The target is a DUF669 domain-containing protein from Eubacteriales.

Target sequence: MDNMKEMRNKVQDGKYDLTLEVAESAYFNTYDDVDTKSGEDLVRNYLRSNSDDACFNDIKINYNKNRHTVRVTAELNYSGNEHKDYSNRGRLM

Starting minibinder sequence: GFIVEFRFLGVSAGPRLADGDGNLSFRLDENGWLRFEFGLREEADYQLARRNVRNMPDFPDTPEEAVAQMEALAREIRRERARRAQ

Computed backbone of the complex, before any changes:
Amino acid sequence: MDNMKEMRNKVQDGKYDLTLEVAESAYFNTYDDVDTKSGEDLVRNYLRSNSDDACFNDIKINYNKNRHTVRVTAELNYSGNEHKDYSNRGRLM
Amino acid sequence: GFIVEFRFLGVSAGPRLADGDGNLSFRLDENGWLRFEFGLREEADYQLARRNVRNMPDFPDTPEEAVAQMEALAREIRRERARRAQ
């Protein structure tokens, strides 16, 4: 999805809050509704396209009509069922 | 420490250290993430920082905007800390 803005903040070791924001026009080109299923799909595709092996949960989605944006947040976990290698200093954790 | 990261495409700003009261440092990593680290000591400072980041009304469009926003946040934290010390 084009023109996506990405922010992360560390909650604790191996756990981050992810925030993604897209213009409403870009969001509704792909999705019909603002709902948890669409937010989950957006996060899943985002992580896949970035080769990010985090598990995610706690999807929240909000449509701000005044700002013409859709914002999705998720909790990312890196300590679970995937490879747990933090050797790259450029990694987010 | 409190860490916030933003991703910007196609930008290489090089490493930089913000020189306020030592509250904020930042650098661009090799994956394109601009990482801000706040040197916070008190739970009240952490909660203020987290609230401002979570409720940020406008996402920065450029690294310069991100730096300006995070430097403003660092100043707000410093100001509030000084107020509590009164």

All structures and binding effects described here are predicted by computation, and none is measured.

## Trial 1

Problem: What does Phe59His, in a binder loop, do to binding?

Solution: Predicted binding is about the same. Phe59 rests against target Lys5, Glu6, Met7, Thr19 and Glu21. The smaller histidine keeps the first three, while binder Glu5 gains a salt bridge to target Arg8. The starting design remains the current lead.

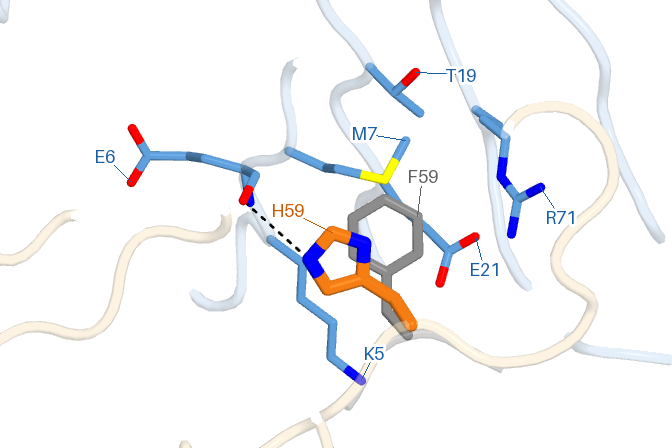
Phe59His (old side chain gray, new orange) is shown with target residues in blue, including Lys5, Met7 and Glu21. These views use one predicted model apiece and draw its polar contacts as dashes; a bond that most other predictions lack is treated as absent in the text.

## Trial 2

Problem: How does Arg7Gln fare on the binder's first strand?

Solution: It is predicted to bind far worse. Arg7 pairs its backbone with target Glu6, forms a salt bridge to it and hydrogen-bonds to target Asn50. With the shorter, neutral glutamine, the binder cannot be placed reliably, suggesting that arginine anchors the strand.

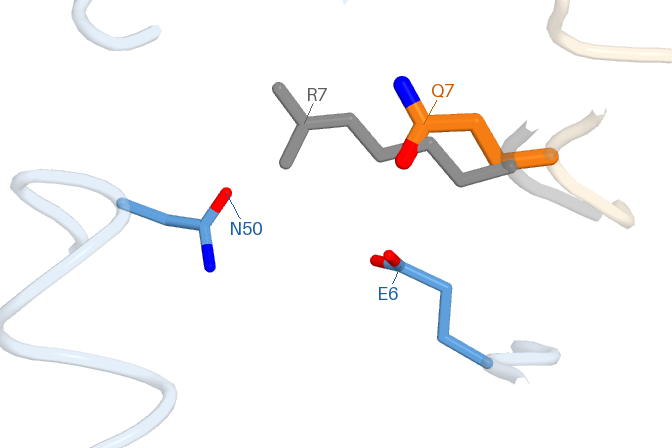
Arg7Gln is shown with target Glu6 and Asn50.

## Trial 3

Problem: What follows from Trp33Leu on the binder's third strand?

Solution: Predicted binding hardly changes. Tryptophan lies against target Arg8 and Leu92, whereas leucine only grazes target Ser87, so the large ring seems dispensable here.

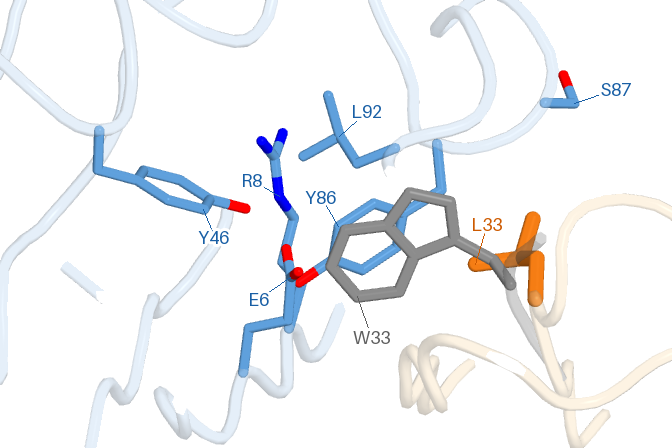
Trp33Leu is shown with target Arg8, Ser87 and Leu92.

## Trial 4

Problem: Does Glu30Ala, in a binder loop, affect binding?

Solution: The prediction stays level. Neither residue makes lasting contact with the target, which probably explains why the charge matters little.

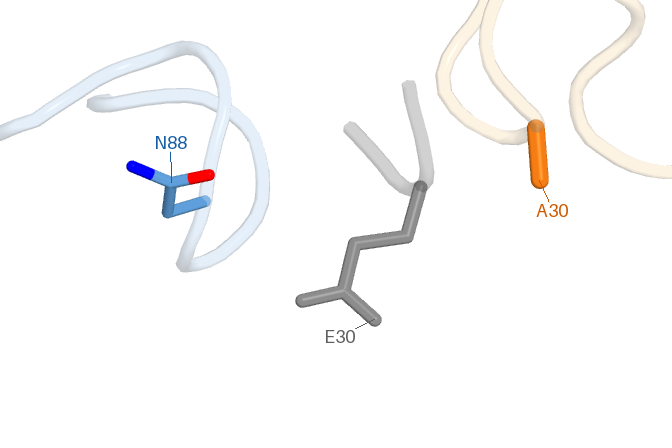
Glu30Ala is shown with target Asn88.

## Trial 5

Problem: What is the effect of Asp58Leu in a binder loop?

Solution: The variant is predicted to bind better and becomes the current lead. A salt bridge to target Arg67 gives way to packing against it, plausibly because leucine suits arginine's hydrocarbon stem. Binder Glu5 also gains a salt bridge to target Arg8.

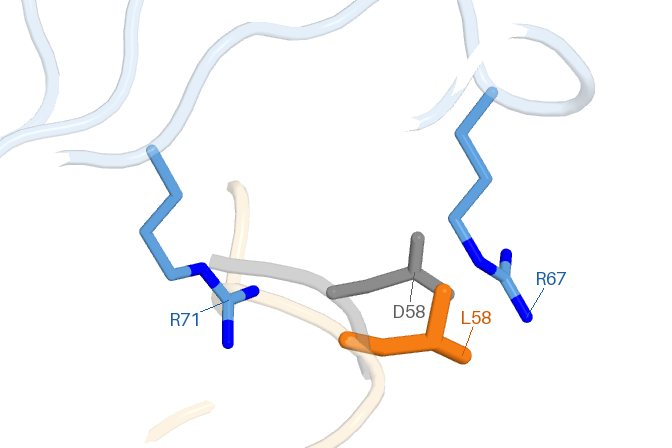
Asp58Leu is shown with target Arg67 and Arg71.

## Trial 6

Problem: How do Asn31Trp, in a binder loop, and nearby Trp33Arg fare together?

Solution: Predicted binding matches the current lead's. Position 31 gains contact with target Arg91, while position 33 trades target Arg8 for Tyr86. Binder Glu5 loses its bridge to Arg8, so gains and losses may cancel.

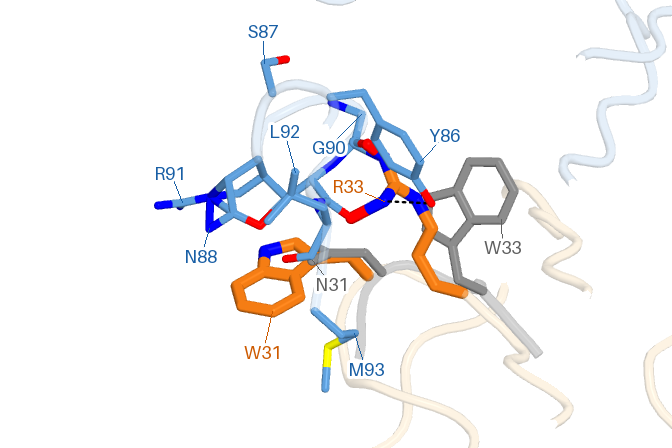
Asn31Trp and Trp33Arg are shown with target Tyr86 and Arg91.

## Trial 7

Problem: What does Arg35Leu do on the binder's third strand?

Solution: This design is predicted to bind worse. Arg35 only brushes target Arg89, and leucine finds no stable partner. Binder Glu5 loses its bridge to target Arg8, but trial 6 tolerates that loss, so the contacts leave the result unexplained.

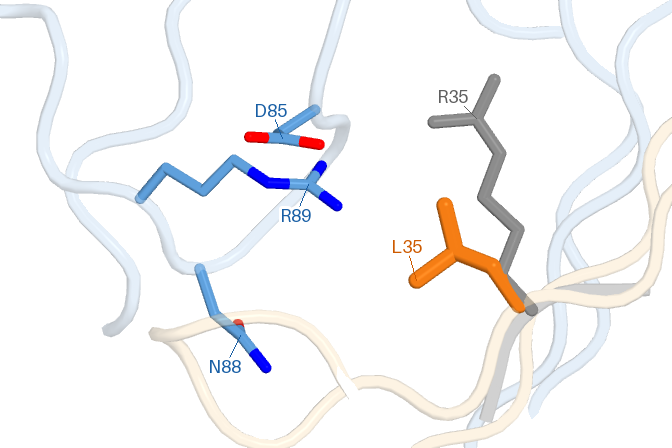
Arg35Leu is shown with target Asp85, Asn88 and Arg89.

## Trial 8

Problem: What happens with Ile3Thr and Arg7Ser on the binder's first strand?

Solution: The pair is predicted to bind far worse. Ile3 and Arg7 pair with the backbone of target Lys10 and Glu6, respectively, but the variant has no dependable bound arrangement. Trial 2 makes losing arginine a plausible cause, though neither edit is isolated.

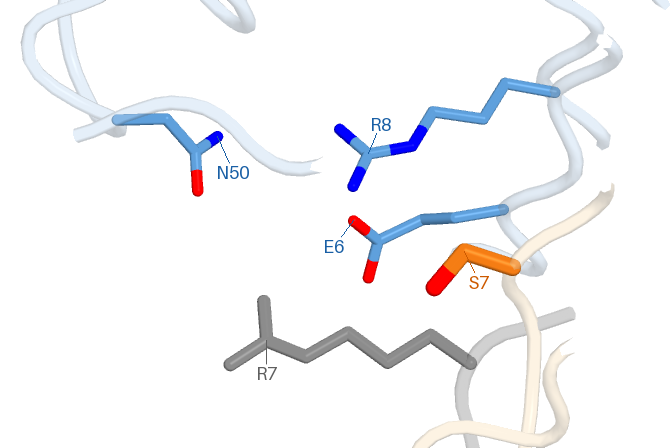
Arg7Ser is overlaid on the earlier design's pose, with target Glu6, Arg8 and Asn50.

## Trial 9

Problem: How does the binder respond to Ile3Val on its first strand plus Arg50Glu in its first helix?

Solution: It is predicted to bind about as well. Valine, branched and nonpolar like isoleucine, preserves the backbone hydrogen bond and packing with target Lys10. Position 50 loses contact with target Val11 and its salt bridge to Asp17, and the binder shifts, apparently without net cost.

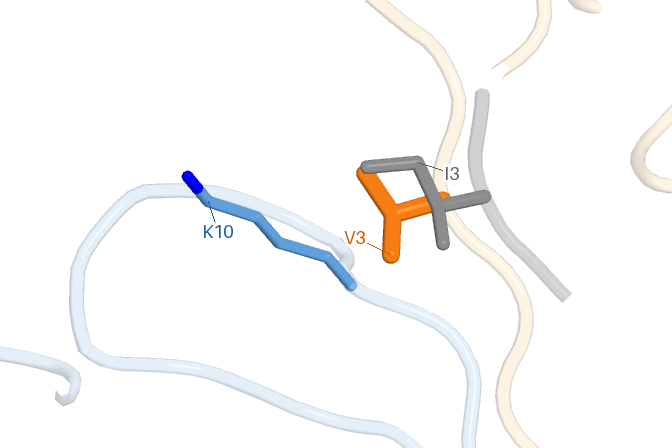
Ile3Val is shown with target Lys10.

## Trial 10

Problem: What comes of Val4Gln with Arg7His on the binder's first strand?

Solution: Predicted binding is far worse, and no trustworthy placement emerges. Val4's nonpolar contact with target Met7 and Arg7's salt bridge to Glu6 may both suit the replacements poorly, but their effects cannot be separated.

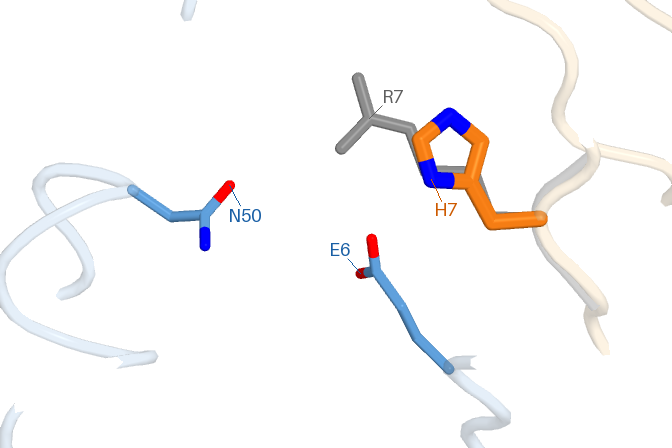
Arg7His is shown with target Glu6 and Asn50.

## Trial 11

Problem: How does the binder loop edit Phe59Met fare?

Solution: It is predicted to bind better, and joins Leu58 in the current lead. Methionine keeps contact with target Lys5, Met7 and Glu21, gives up Glu6 and Thr19, and adds a backbone hydrogen bond to Lys5. Its flexibility may let the loop settle in a way that the phenylalanine and histidine rings do not.

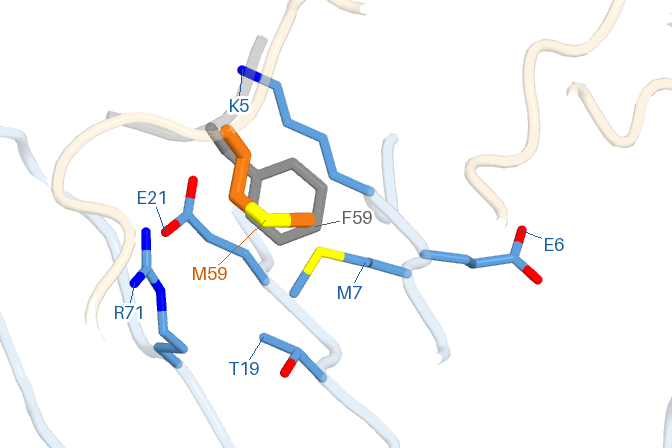
Phe59Met is shown with target Lys5, Met7 and Glu21.

## Trial 12

Problem: What does Arg7Phe do on the binder's first strand?

Solution: The variant is predicted to bind worse. Phenylalanine retains backbone pairing and packing with target Glu6, but loses the salt bridge and the hydrogen bond to target Asn50. Its bulk may preserve a placement that glutamine cannot, although the two are tried in different leads.

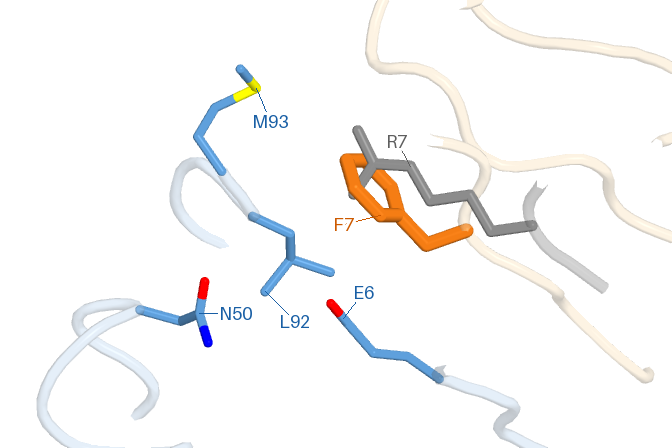
Arg7Phe is shown with target Glu6 and Asn50.

## Trial 13

Problem: Does Arg54Leu, in the binder's first helix, alter binding?

Solution: Little change is predicted. A salt bridge to target Asp17 becomes simple packing against it, suggesting that this charge pair contributes little overall.

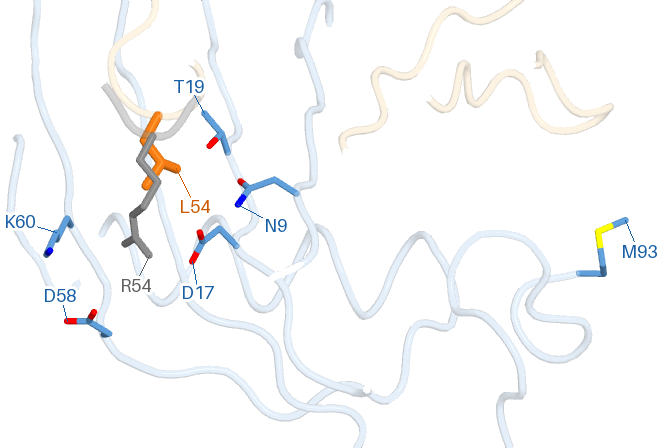
Arg54Leu is shown with target Asn9, Asp17 and Thr19.

## Trial 14

Problem: What about Arg54Glu at the same binder position?

Solution: Predicted binding again holds steady, even though the salt bridge is replaced by a negative charge near target Asp17. Water may screen these charges, which would fit the tolerance of both leucine and glutamate.

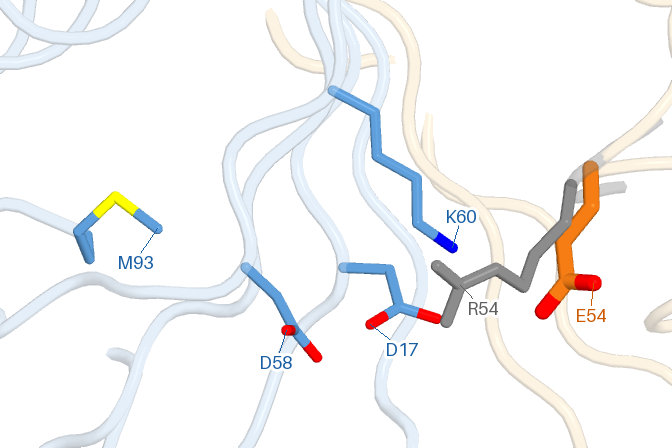
Arg54Glu is shown with target Asp17 and Lys60.

## Trial 15

Problem: What results from combining Arg7Phe with the binder loop edit Arg16Pro?

Solution: The combination is predicted to bind worse. Phe7 again lacks arginine's side-chain bonds to target Glu6 and Asn50, while position 16 has no persistent target contact before or after. Given trial 12, Arg7Phe probably accounts for the decline.

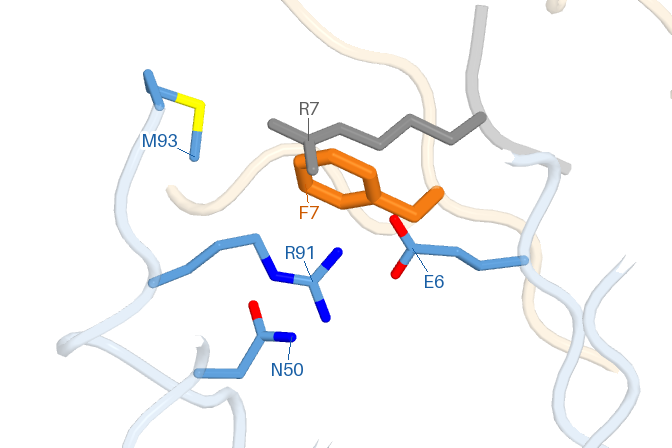
Arg7Phe is shown with target Glu6, Asn50 and Arg91.

## Trial 16

Problem: How do Tyr46Phe and Val53Tyr fare in the binder's first helix?

Solution: The design is predicted to bind better, and both edits enter the current lead. Val53 touches target Met7 and Asn9. Tyrosine keeps these contacts, reaches Arg8, and hydrogen-bonds to Thr19 and the backbones of Met7 and Asp17. Binder position 46 loses its hydrogen bond and packing with target Val11, and binder Val4 loses its packing. Tyr53 looks the likelier source of the gain, but neither edit is tried alone.

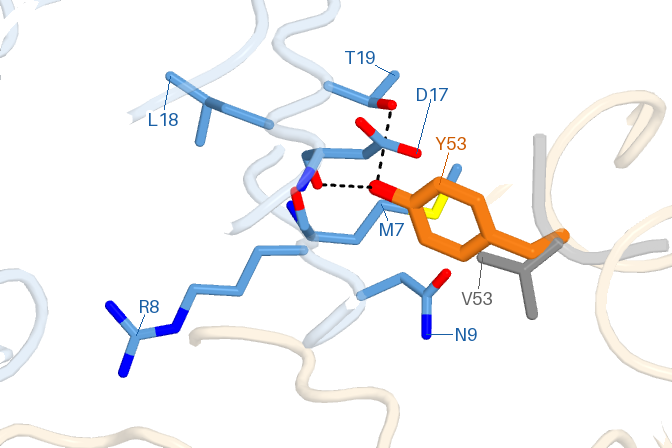
Val53Tyr is shown with target Met7, Arg8, Asn9, Asp17 and Thr19.

## What the target wants

The best design carries Tyr46Phe, Val53Tyr, Asp58Leu and Phe59Met. It is predicted to bind far better than the start, with a confidently modelled interface.

Final sequence: GFIVEFRFLGVSAGPRLADGDGNLSFRLDENGWLRFEFGLREEADFQLARRNYRNMPLMPDTPEEAVAQMEALAREIRRERARRAQ

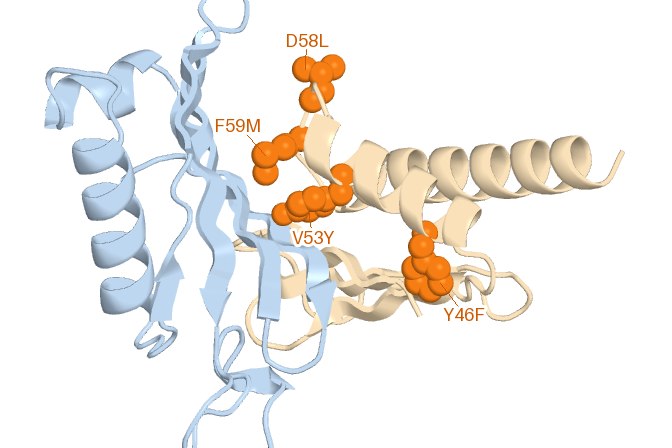
The final complex shows the target in pale blue, the binder in pale orange and the changed side chains as orange spheres.

The predictions favor a binder strand whose positions 3, 5 and 7 pair with the backbone of target Lys10, Arg8 and Glu6. Position 7 does best with arginine, whose long, charged side chain reaches Glu6 and Asn50, while position 3 accepts isoleucine or valine.

Around target Met7, they favor nonpolar packing from binder Phe6, Met56 and a flexible Met59, along with Tyr53 (tried only with Phe46), which offers both a ring and hydrogen bonds. At binder position 58, leucine is preferred to aspartate against target Arg67.

The edits to avoid are replacing binder Arg7 and, for unclear reasons, Arg35Leu. Binder positions 30, 31, 33, 50 and 54 tolerate the changes tried, so a modelled salt bridge or bulky contact does not by itself show that a residue is needed.